Mutations in a minibinder designed against a Solanum cystatin domain-containing protein

The target was a cystatin domain-containing protein from Solanum, with the sequence: MRVLDETPVDPNDPNVVGIAKFAVDERNKQAQTNFELVKVNAGGTEVILDGTVYQLNISVIESQVSTTRLVAILVHPDGSKELMSFE

The starting design was a 93-residue minibinder: DRNERLIREAYLKIVALVRLKAGEKRTKTVMGLTVTLDKERLVVLYKGRRFELPVSEASVESFKREFEKFVGDASIEEIKYILAMMHFALRQL

This is the structural model for those sequences.
């Protein structure tokens, strides 16, 4: 059973798209990949301590191959972001 | 104190997740923090340090005791970050 305390987000919200772009850019830097964000398909948030975790299902392209990925981004109260997972 | 309340709530949530998720051995790494949980114990590895807690002994008090040894003199902000990583990793199992 999925956790029910996750708050859905609008996948077209520019802020959500910006967080997804951060995840792709950060993954590319860390793993020396060349993913491009296509779109956010769905997502939700959860408050953990005083930060907010965005968990987003995104479509990406790398080398003309399209895949979907599940990414998680921690956003701190000061607005800084950290890529927690990219799967 | 707000920080103390947040941290105690995180202890409660983590212990609950440990009890809920204990089963077949599963592992998740978040930001260099690796959580492994099976039926018998929770193991967390981070920056060369090891946290270990038997599932049968999992309580807020036992978690707090072992967690305080694990984090040592870390700042309150580092502690909150470590707890956020542990909580997220456990949810992903």
């Amino acid at each position: 059973m999925r956790v029910l305390d996750e708050t859905p987000v609008d996948p077209n919200d520019p802020n959500v798209v910006g967080i997804a772009k951060f995840a792709v850019d950060e993954r590319n830097k860390q793993a020396q990949t060349n993913f491009e964000l296509v779109k956010v398909n769905a997502g939700g948030t959860e408050v953990i301590l005083d930060g907010t975790v965005y968990q987003l299902n995104i479509s990406v392209i790398e080398s003309q191959v399209s895949t979907t990925r599940l990414v998680a981004i921690l956003v701190h109260p000061d607005g800084s972001k950290e890529l927690m997972s990219f799967e | 104190d707000r920080n103390e309340r947040l941290i105690r709530e995180a202890y409660l949530k983590i212990v609950a997740l440990v009890r809920l998720k204990a089963g077949e051995k599963r592992t998740k790494t978040v930001m260099g923090l690796t959580v492994t949980l099976d039926k018998e114990r929770l193991v967390v590895l981070y920056k060369g340090r090891r946290f270990e807690l038997p599932v049968s002994e999992a309580s807020v008090e036992s978690f707090k005791r072992e967690f305080e040894k694990f984090v040592g003199d870390a700042s309150i902000e580092e502690i909150k970050y470590i707890l956020a990583m542990m909580h997220f990793a456990l949810r992903q199992l």

All structures and binding outcomes here were predicted by computer rather than measured.

With L6T and F88Y, the binder ranked below the starting design in predicted binding, so the latter remained the template, the best design so far. Binder Leu6 in helix 1 had rested against target Leu49 and Asp50, and Phe88 in helix 3 against target Val53, Ala72 and Met84. The variant could not be placed reliably. Both mutations brought a hydroxyl to largely nonpolar contacts, a plausible cost.

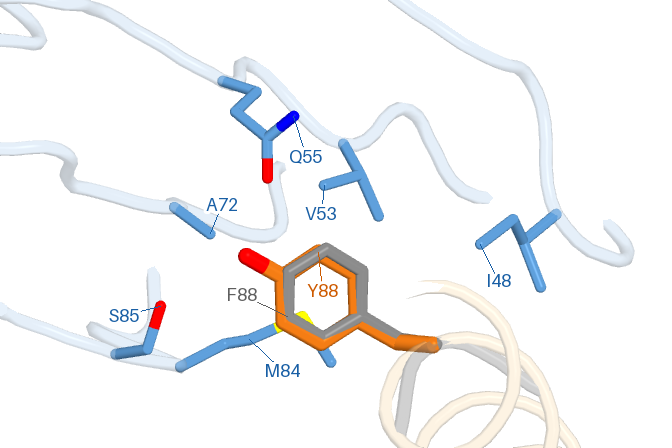
F88Y is overlaid on the earlier pose near target Val53, Ala72 and Met84, with the old side chain gray, the new one orange and target residues blue. These views use one predicted model apiece and draw its polar contacts as dashes; only those that persist from model to model count as bonds in the text.

Predicted binding after L83M and F88W was worse than that of the template. Binder Leu83 in helix 3 had only grazed target Leu49, and the variant's pose was uncertain. Tryptophan may have been too bulky for the site of Phe88, although its effect could not be separated from that of the methionine.

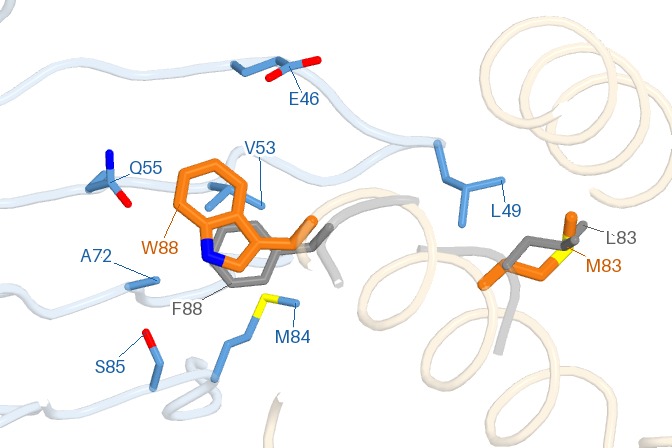
F88W and L83M are shown with target Leu49, Val53, Ala72 and Met84.

In the R2H and K80Y variant, the binder's modelled hold on the target was weaker. Binder Lys80 in helix 3 had lain against target Leu49 and formed a salt bridge with Asp50, which Arg2 in helix 1 brushed. No dependable pose emerged. Removing positive charge from around this acidic loop residue may have been responsible.

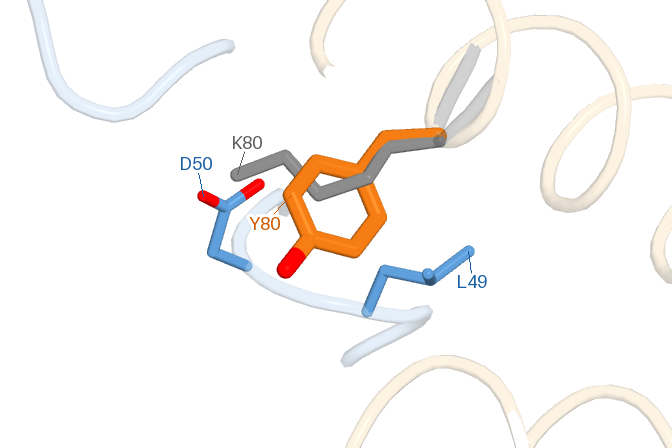
K80Y is overlaid on the earlier pose beside target Leu49 and Asp50.

Relative to the template, F88V was predicted to bind better, and it became the new template. Binder Val88 kept the contacts with target Val53 and Met84 but no longer reached Ala72. Elsewhere, binder Lys13 gained contact with target Val3, a salt bridge with Glu46 and a hydrogen bond to the Val47 backbone, while binder Arg91 stopped packing against Glu46. The smaller side chain may have let the binder settle so that helix 1 engaged more fully.

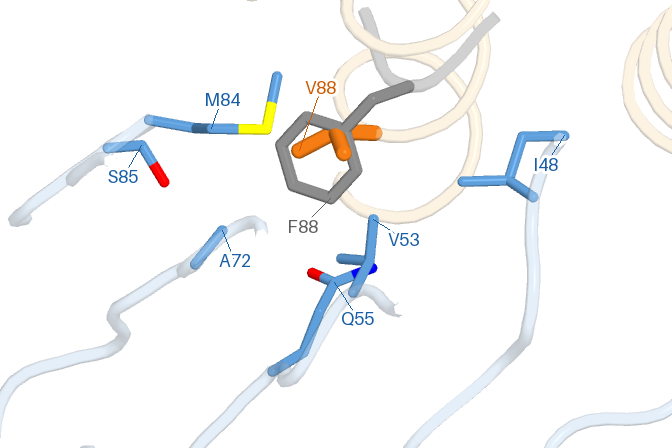
F88V is shown with target Val53, Ala72 and Met84.

As for I7V, V88L and Q92Y, the binder was predicted to end up binding worse. In the template, binder Ile7 had skimmed target Leu49, Val88 had met Val53 and Met84, and Gln92 had hydrogen-bonded to Ser85. The variant adopted a different pose, in which none of the replacements held a consistent contact. Larger side chains near the end of helix 3 may have disfavored the earlier arrangement.

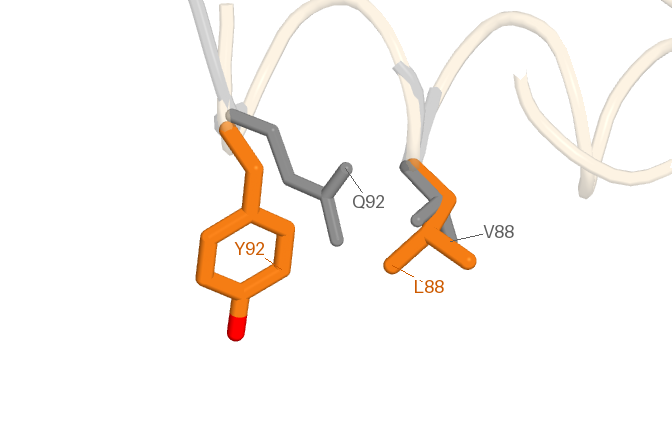
Q92Y and V88L are shown with the old binder laid onto the new pose, with no target residue close enough to draw.

With K28T, predicted binding suffered greatly. Binder Lys28 in strand 1 had lain against target Glu87 and formed a salt bridge with it. Threonine is too short and lacks the charge to do the same, and the pose became unreliable. Because the mutation came alone, it suggested that this charge pair was an important anchor.

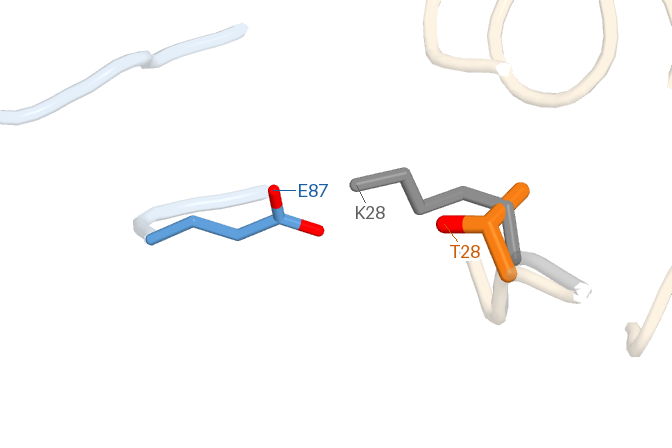
K28T is overlaid on the earlier pose beside target Glu87.

With L17Y, Y81I and Q92N, the binder ranked far below the template in predicted binding. Binder Leu17 had contacted target Leu4, Tyr81 had lain against Leu74 and hydrogen-bonded to Glu82, and Gln92 had bonded to Ser85. The variant had no trustworthy pose. Isoleucine cannot form the Glu82 bond, asparagine has less reach than glutamine, and tyrosine may have crowded Leu4, so any of these could have contributed.

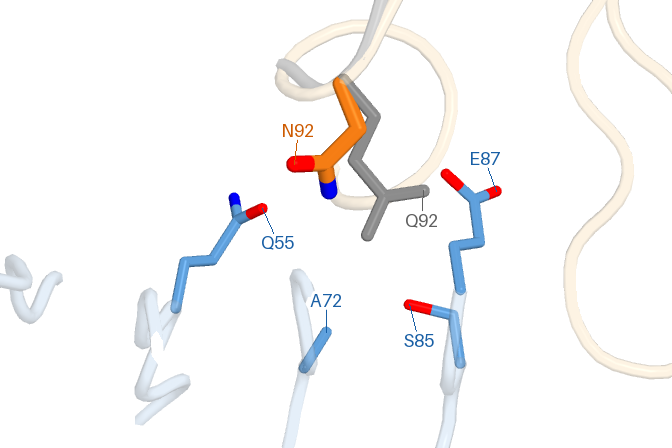
Q92N is overlaid on the earlier pose near target Gln55 and Ser85.

Computed binding after A16L was much worse than that of the template. Binder Ala16 in helix 1 had sat against Leu4 in the target's N-terminal loop, and with leucine the binder could not be positioned with confidence. The site apparently had room for a methyl group but not for a large branched side chain.

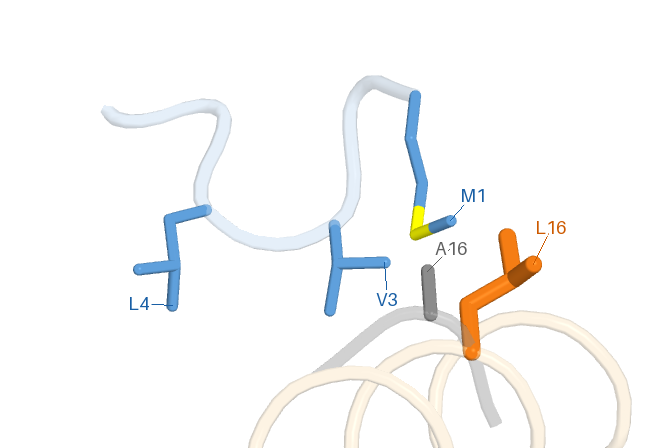
A16L is shown with target Met1, Val3 and Leu4.

In the R2Q, A16G and R91Y variant, the predicted hold on the target was weaker. Binder Gln2 lost the light contact with target Asp50, and Gly16 left Leu4 and only brushed Val3. Binder Arg91 had formed salt bridges with target Glu6 and Glu46, whereas Tyr91 lay against Leu4 and Gln55. Binder Leu12 gained contact with target Met1, and Lys13 lost Val3. The new packing probably failed to make up for the lost charge pairs and contacts.

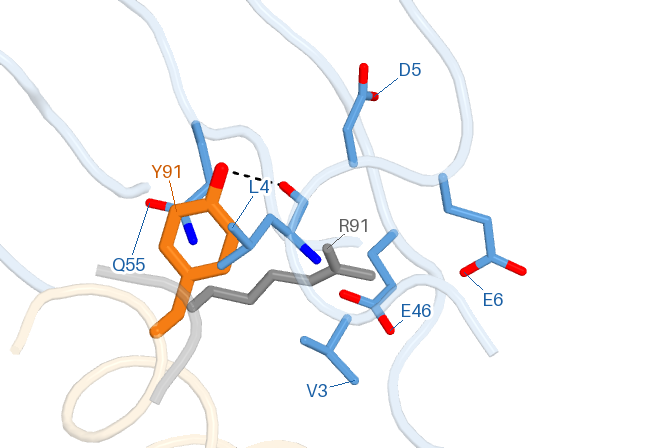
R91Y is shown with target Leu4, Glu6, Glu46 and Gln55.

Relative to the template, R2A was predicted to bind worse. Binder Arg2 had made only glancing contact with target Asp50, and alanine made no lasting contact. So slight an interaction explained the result poorly. Longer-range attraction to the acidic target may have mattered, which would also fit the His2 and Gln2 variants.

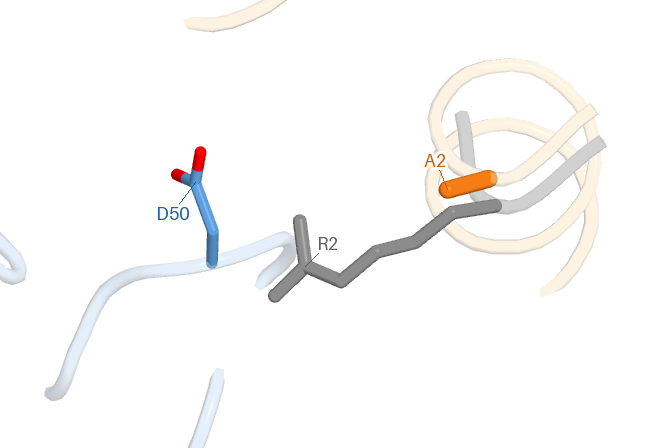
R2A is shown with target Asp50.

As for H87R, the binder ended up binding far worse in the prediction. Binder His87 in helix 3 had hydrogen-bonded to target Glu46 and rested on Ile48. Arginine could in principle pair with the glutamate, yet no reliable pose was found. A long, charged side chain may have fitted poorly over Ile48, close to binder Lys13 and Arg91, which already paired with Glu46.

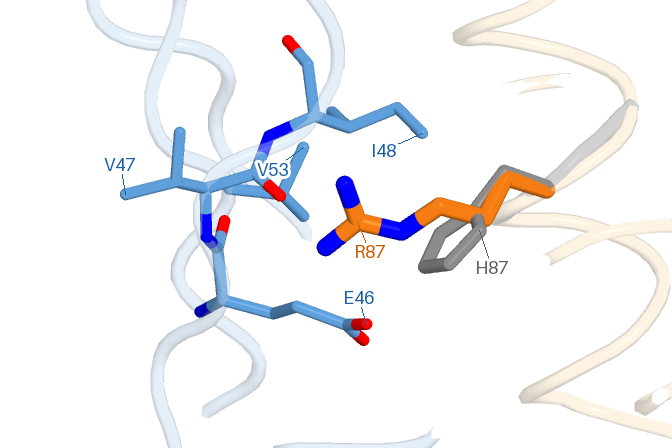
H87R is overlaid on the earlier pose near target Glu46 and Ile48.

With K13R and A16I, modelled binding suffered severely. Binder Lys13 had engaged target Val3, Glu46 and the Val47 backbone, and Ala16 had met Leu4. The variant's placement was uncertain. Arginine kept the charge but has a broader tip, while isoleucine added bulk where leucine had already been costly. The change at position 16 might therefore have been enough by itself.

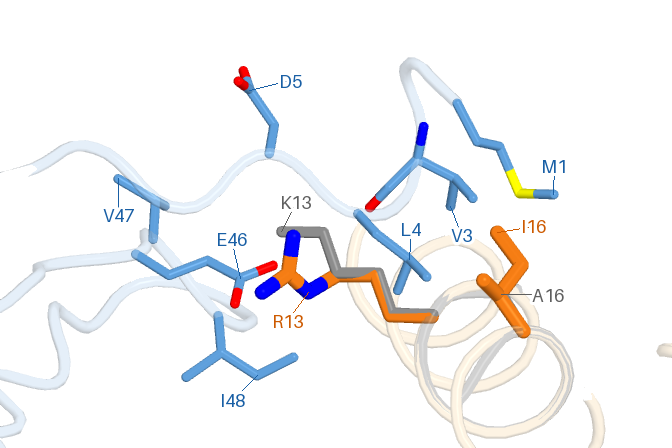
K13R and A16I are overlaid on the earlier pose near target Val3, Leu4, Glu46 and Val47.

With V30A and Y81D, the binder was predicted to rank far beneath the template. Binder Val30 in strand 1 had covered target Met84, and Tyr81 had contacted Leu74 and Glu82. No convincing pose remained. Alanine offered less nonpolar surface, and aspartate would have put a negative charge near Glu82, so both were plausible liabilities.

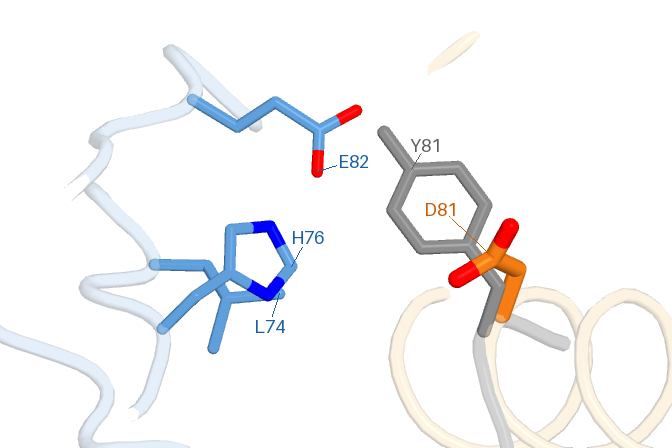
Y81D is shown with target Leu74, His76 and Glu82.

Predicted binding after M31R and H87F was far better than that of the template, and both mutations were carried forward. In a binder loop, Arg31 kept methionine's contact with target Met84 and added a hydrogen bond to the Leu83 backbone. Binder Phe87 gave up histidine's bond to target Glu46 but lay against both Glu46 and Ile48. Binder Lys13 gained target Leu4 and lost its Glu46 salt bridge, while Tyr81 exchanged Leu74 for Met84. The backbone bond and the nonpolar ring over Ile48 could each have helped, but neither mutation was tried alone.

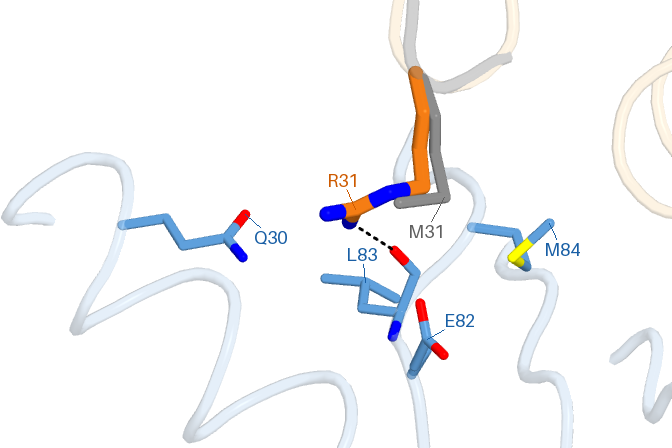
M31R is shown with target Glu82, Leu83 and Met84.

In the L12A, T29N and A84V variant, the computed hold on the target was stronger, making it the new template. Binder Ala12, like leucine, only grazed target Val3, and Asn29 came lightly against Glu87. Binder Val84 in helix 3 sat firmly against target Ile48 and Leu74, which alanine had scarcely reached. Binder Lys13 regained the Glu46 salt bridge, met Ile48 and moved its backbone bond from target Val47 to Val3, while binder Met85 and Val88 lost target Met84. Better filling of the hydrophobic patch by Val84 was a plausible cause, though not an isolated one.

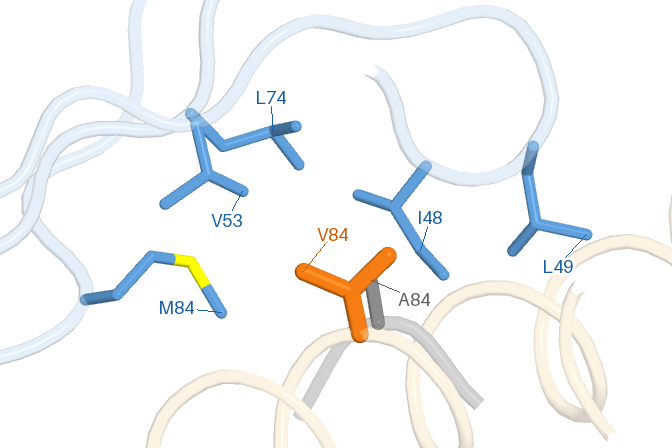
A84V is shown with target Ile48, Leu49 and Leu74.

Relative to the template, R31H was predicted to bind about the same, and Arg31 was retained. Binder His31 reproduced both the hydrogen bond to the target Leu83 backbone and the contact with Met84. These interactions seemed to matter more here than a full positive charge.

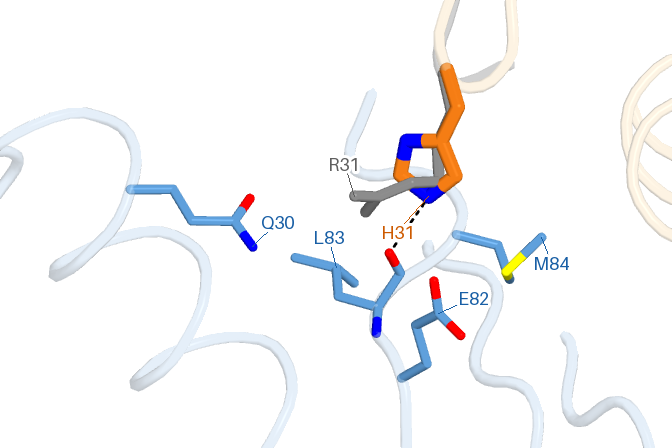
R31H is shown with target Leu83 and Met84.

As for Y81K, the binder was expected to bind about as well as before, and the template stood. Binder Tyr81 had hydrogen-bonded to target Glu82 and lain against it and Met84, whereas lysine formed only a salt bridge with Glu82. Binder Arg31 also paired with Glu82 but lost its backbone bond, and Lys13 lost target Leu4 and its Glu46 salt bridge. Gains and losses apparently balanced. Unlike the earlier isoleucine and aspartate, both tyrosine and lysine could donate a hydrogen bond to Glu82.

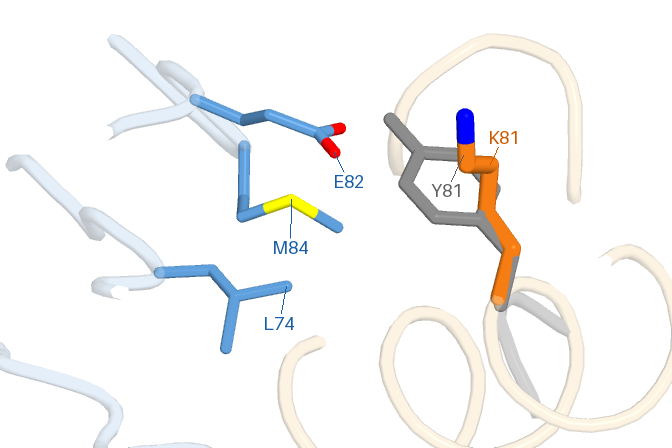
Y81K is shown with target Leu74, Glu82 and Met84.

With A12G, V30E and V84N, predicted binding deteriorated sharply. Binder Gly12 still brushed target Val3. Binder Glu30 left target Met84 and hydrogen-bonded to Ser85, but sat near the like charge of Glu87, while Asn84 kept Leu74 and lost Ile48. Binder Lys28 gained packing against target Glu87, and Lys13 lost Glu46 and Ile48 as its backbone bond returned to Val47. Charge repulsion and reduced hydrophobic contact were likely causes, and glycine may also have loosened helix 1.

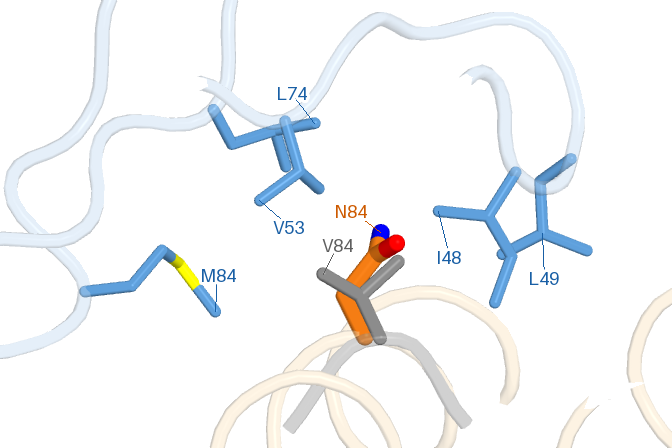
V84N is shown with target Ile48, Leu49 and Leu74.

With A12F, the binder was predicted to rank alongside the template, which was kept. Binder Phe12 made only marginal contact with target Val3, as leucine, alanine and glycine had. The position appeared to lie at the rim of the interface, where size mattered little.

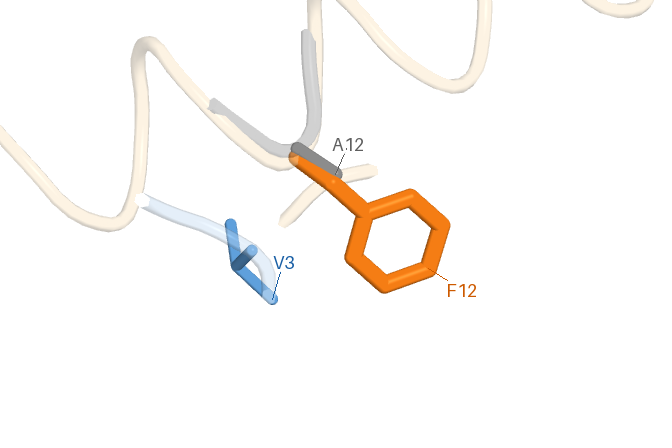
A12F is shown with target Val3.

The best design overall carried L12A, T29N, M31R, A84V, H87F and F88V. It had a confidently modelled interface and was predicted to bind far better than the starting design.

Its sequence was: DRNERLIREAYAKIVALVRLKAGEKRTKNVRGLTVTLDKERLVVLYKGRRFELPVSEASVESFKREFEKFVGDASIEEIKYILVMMFVALRQL

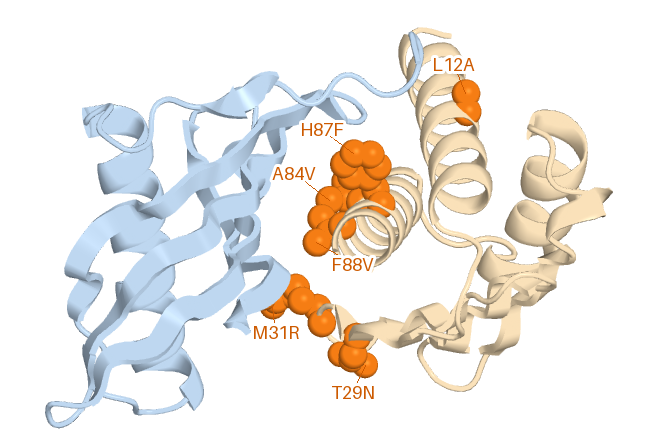
The final complex is shown with the target pale blue, the binder pale orange and side chains that differ from the start as orange spheres.

The predictions favored closely sized nonpolar side chains over the target's hydrophobic strands: binder Val84 against Ile48 and Leu74, Phe87 over Ile48, Val88 against Val53 and Val30 against Met84. Binder Leu6 and Ala10 covered target Leu49, while Leu17 and a small Ala16 met Leu4. Support for positions 30, 84 and 87 rested largely on combined mutations.

Around this core, the predictions favored positive residues facing the target's acids, most clearly binder Lys28 at Glu87, along with Lys13 and Arg91 at Glu46, and Lys80 and Arg2 near Asp50. Hydrogen-bond donors suited the rest: arginine or histidine at binder position 31 for the target Leu83 backbone, tyrosine or lysine at 81 for Glu82, and glutamine at 92 for Gln55 and Ser85. The predictions disfavored bulk at positions 16 and 88, arginine at 87 and the loss of those positive charges, and probably also polar residues at 84 and acidic residues facing target Glu82 or Glu87.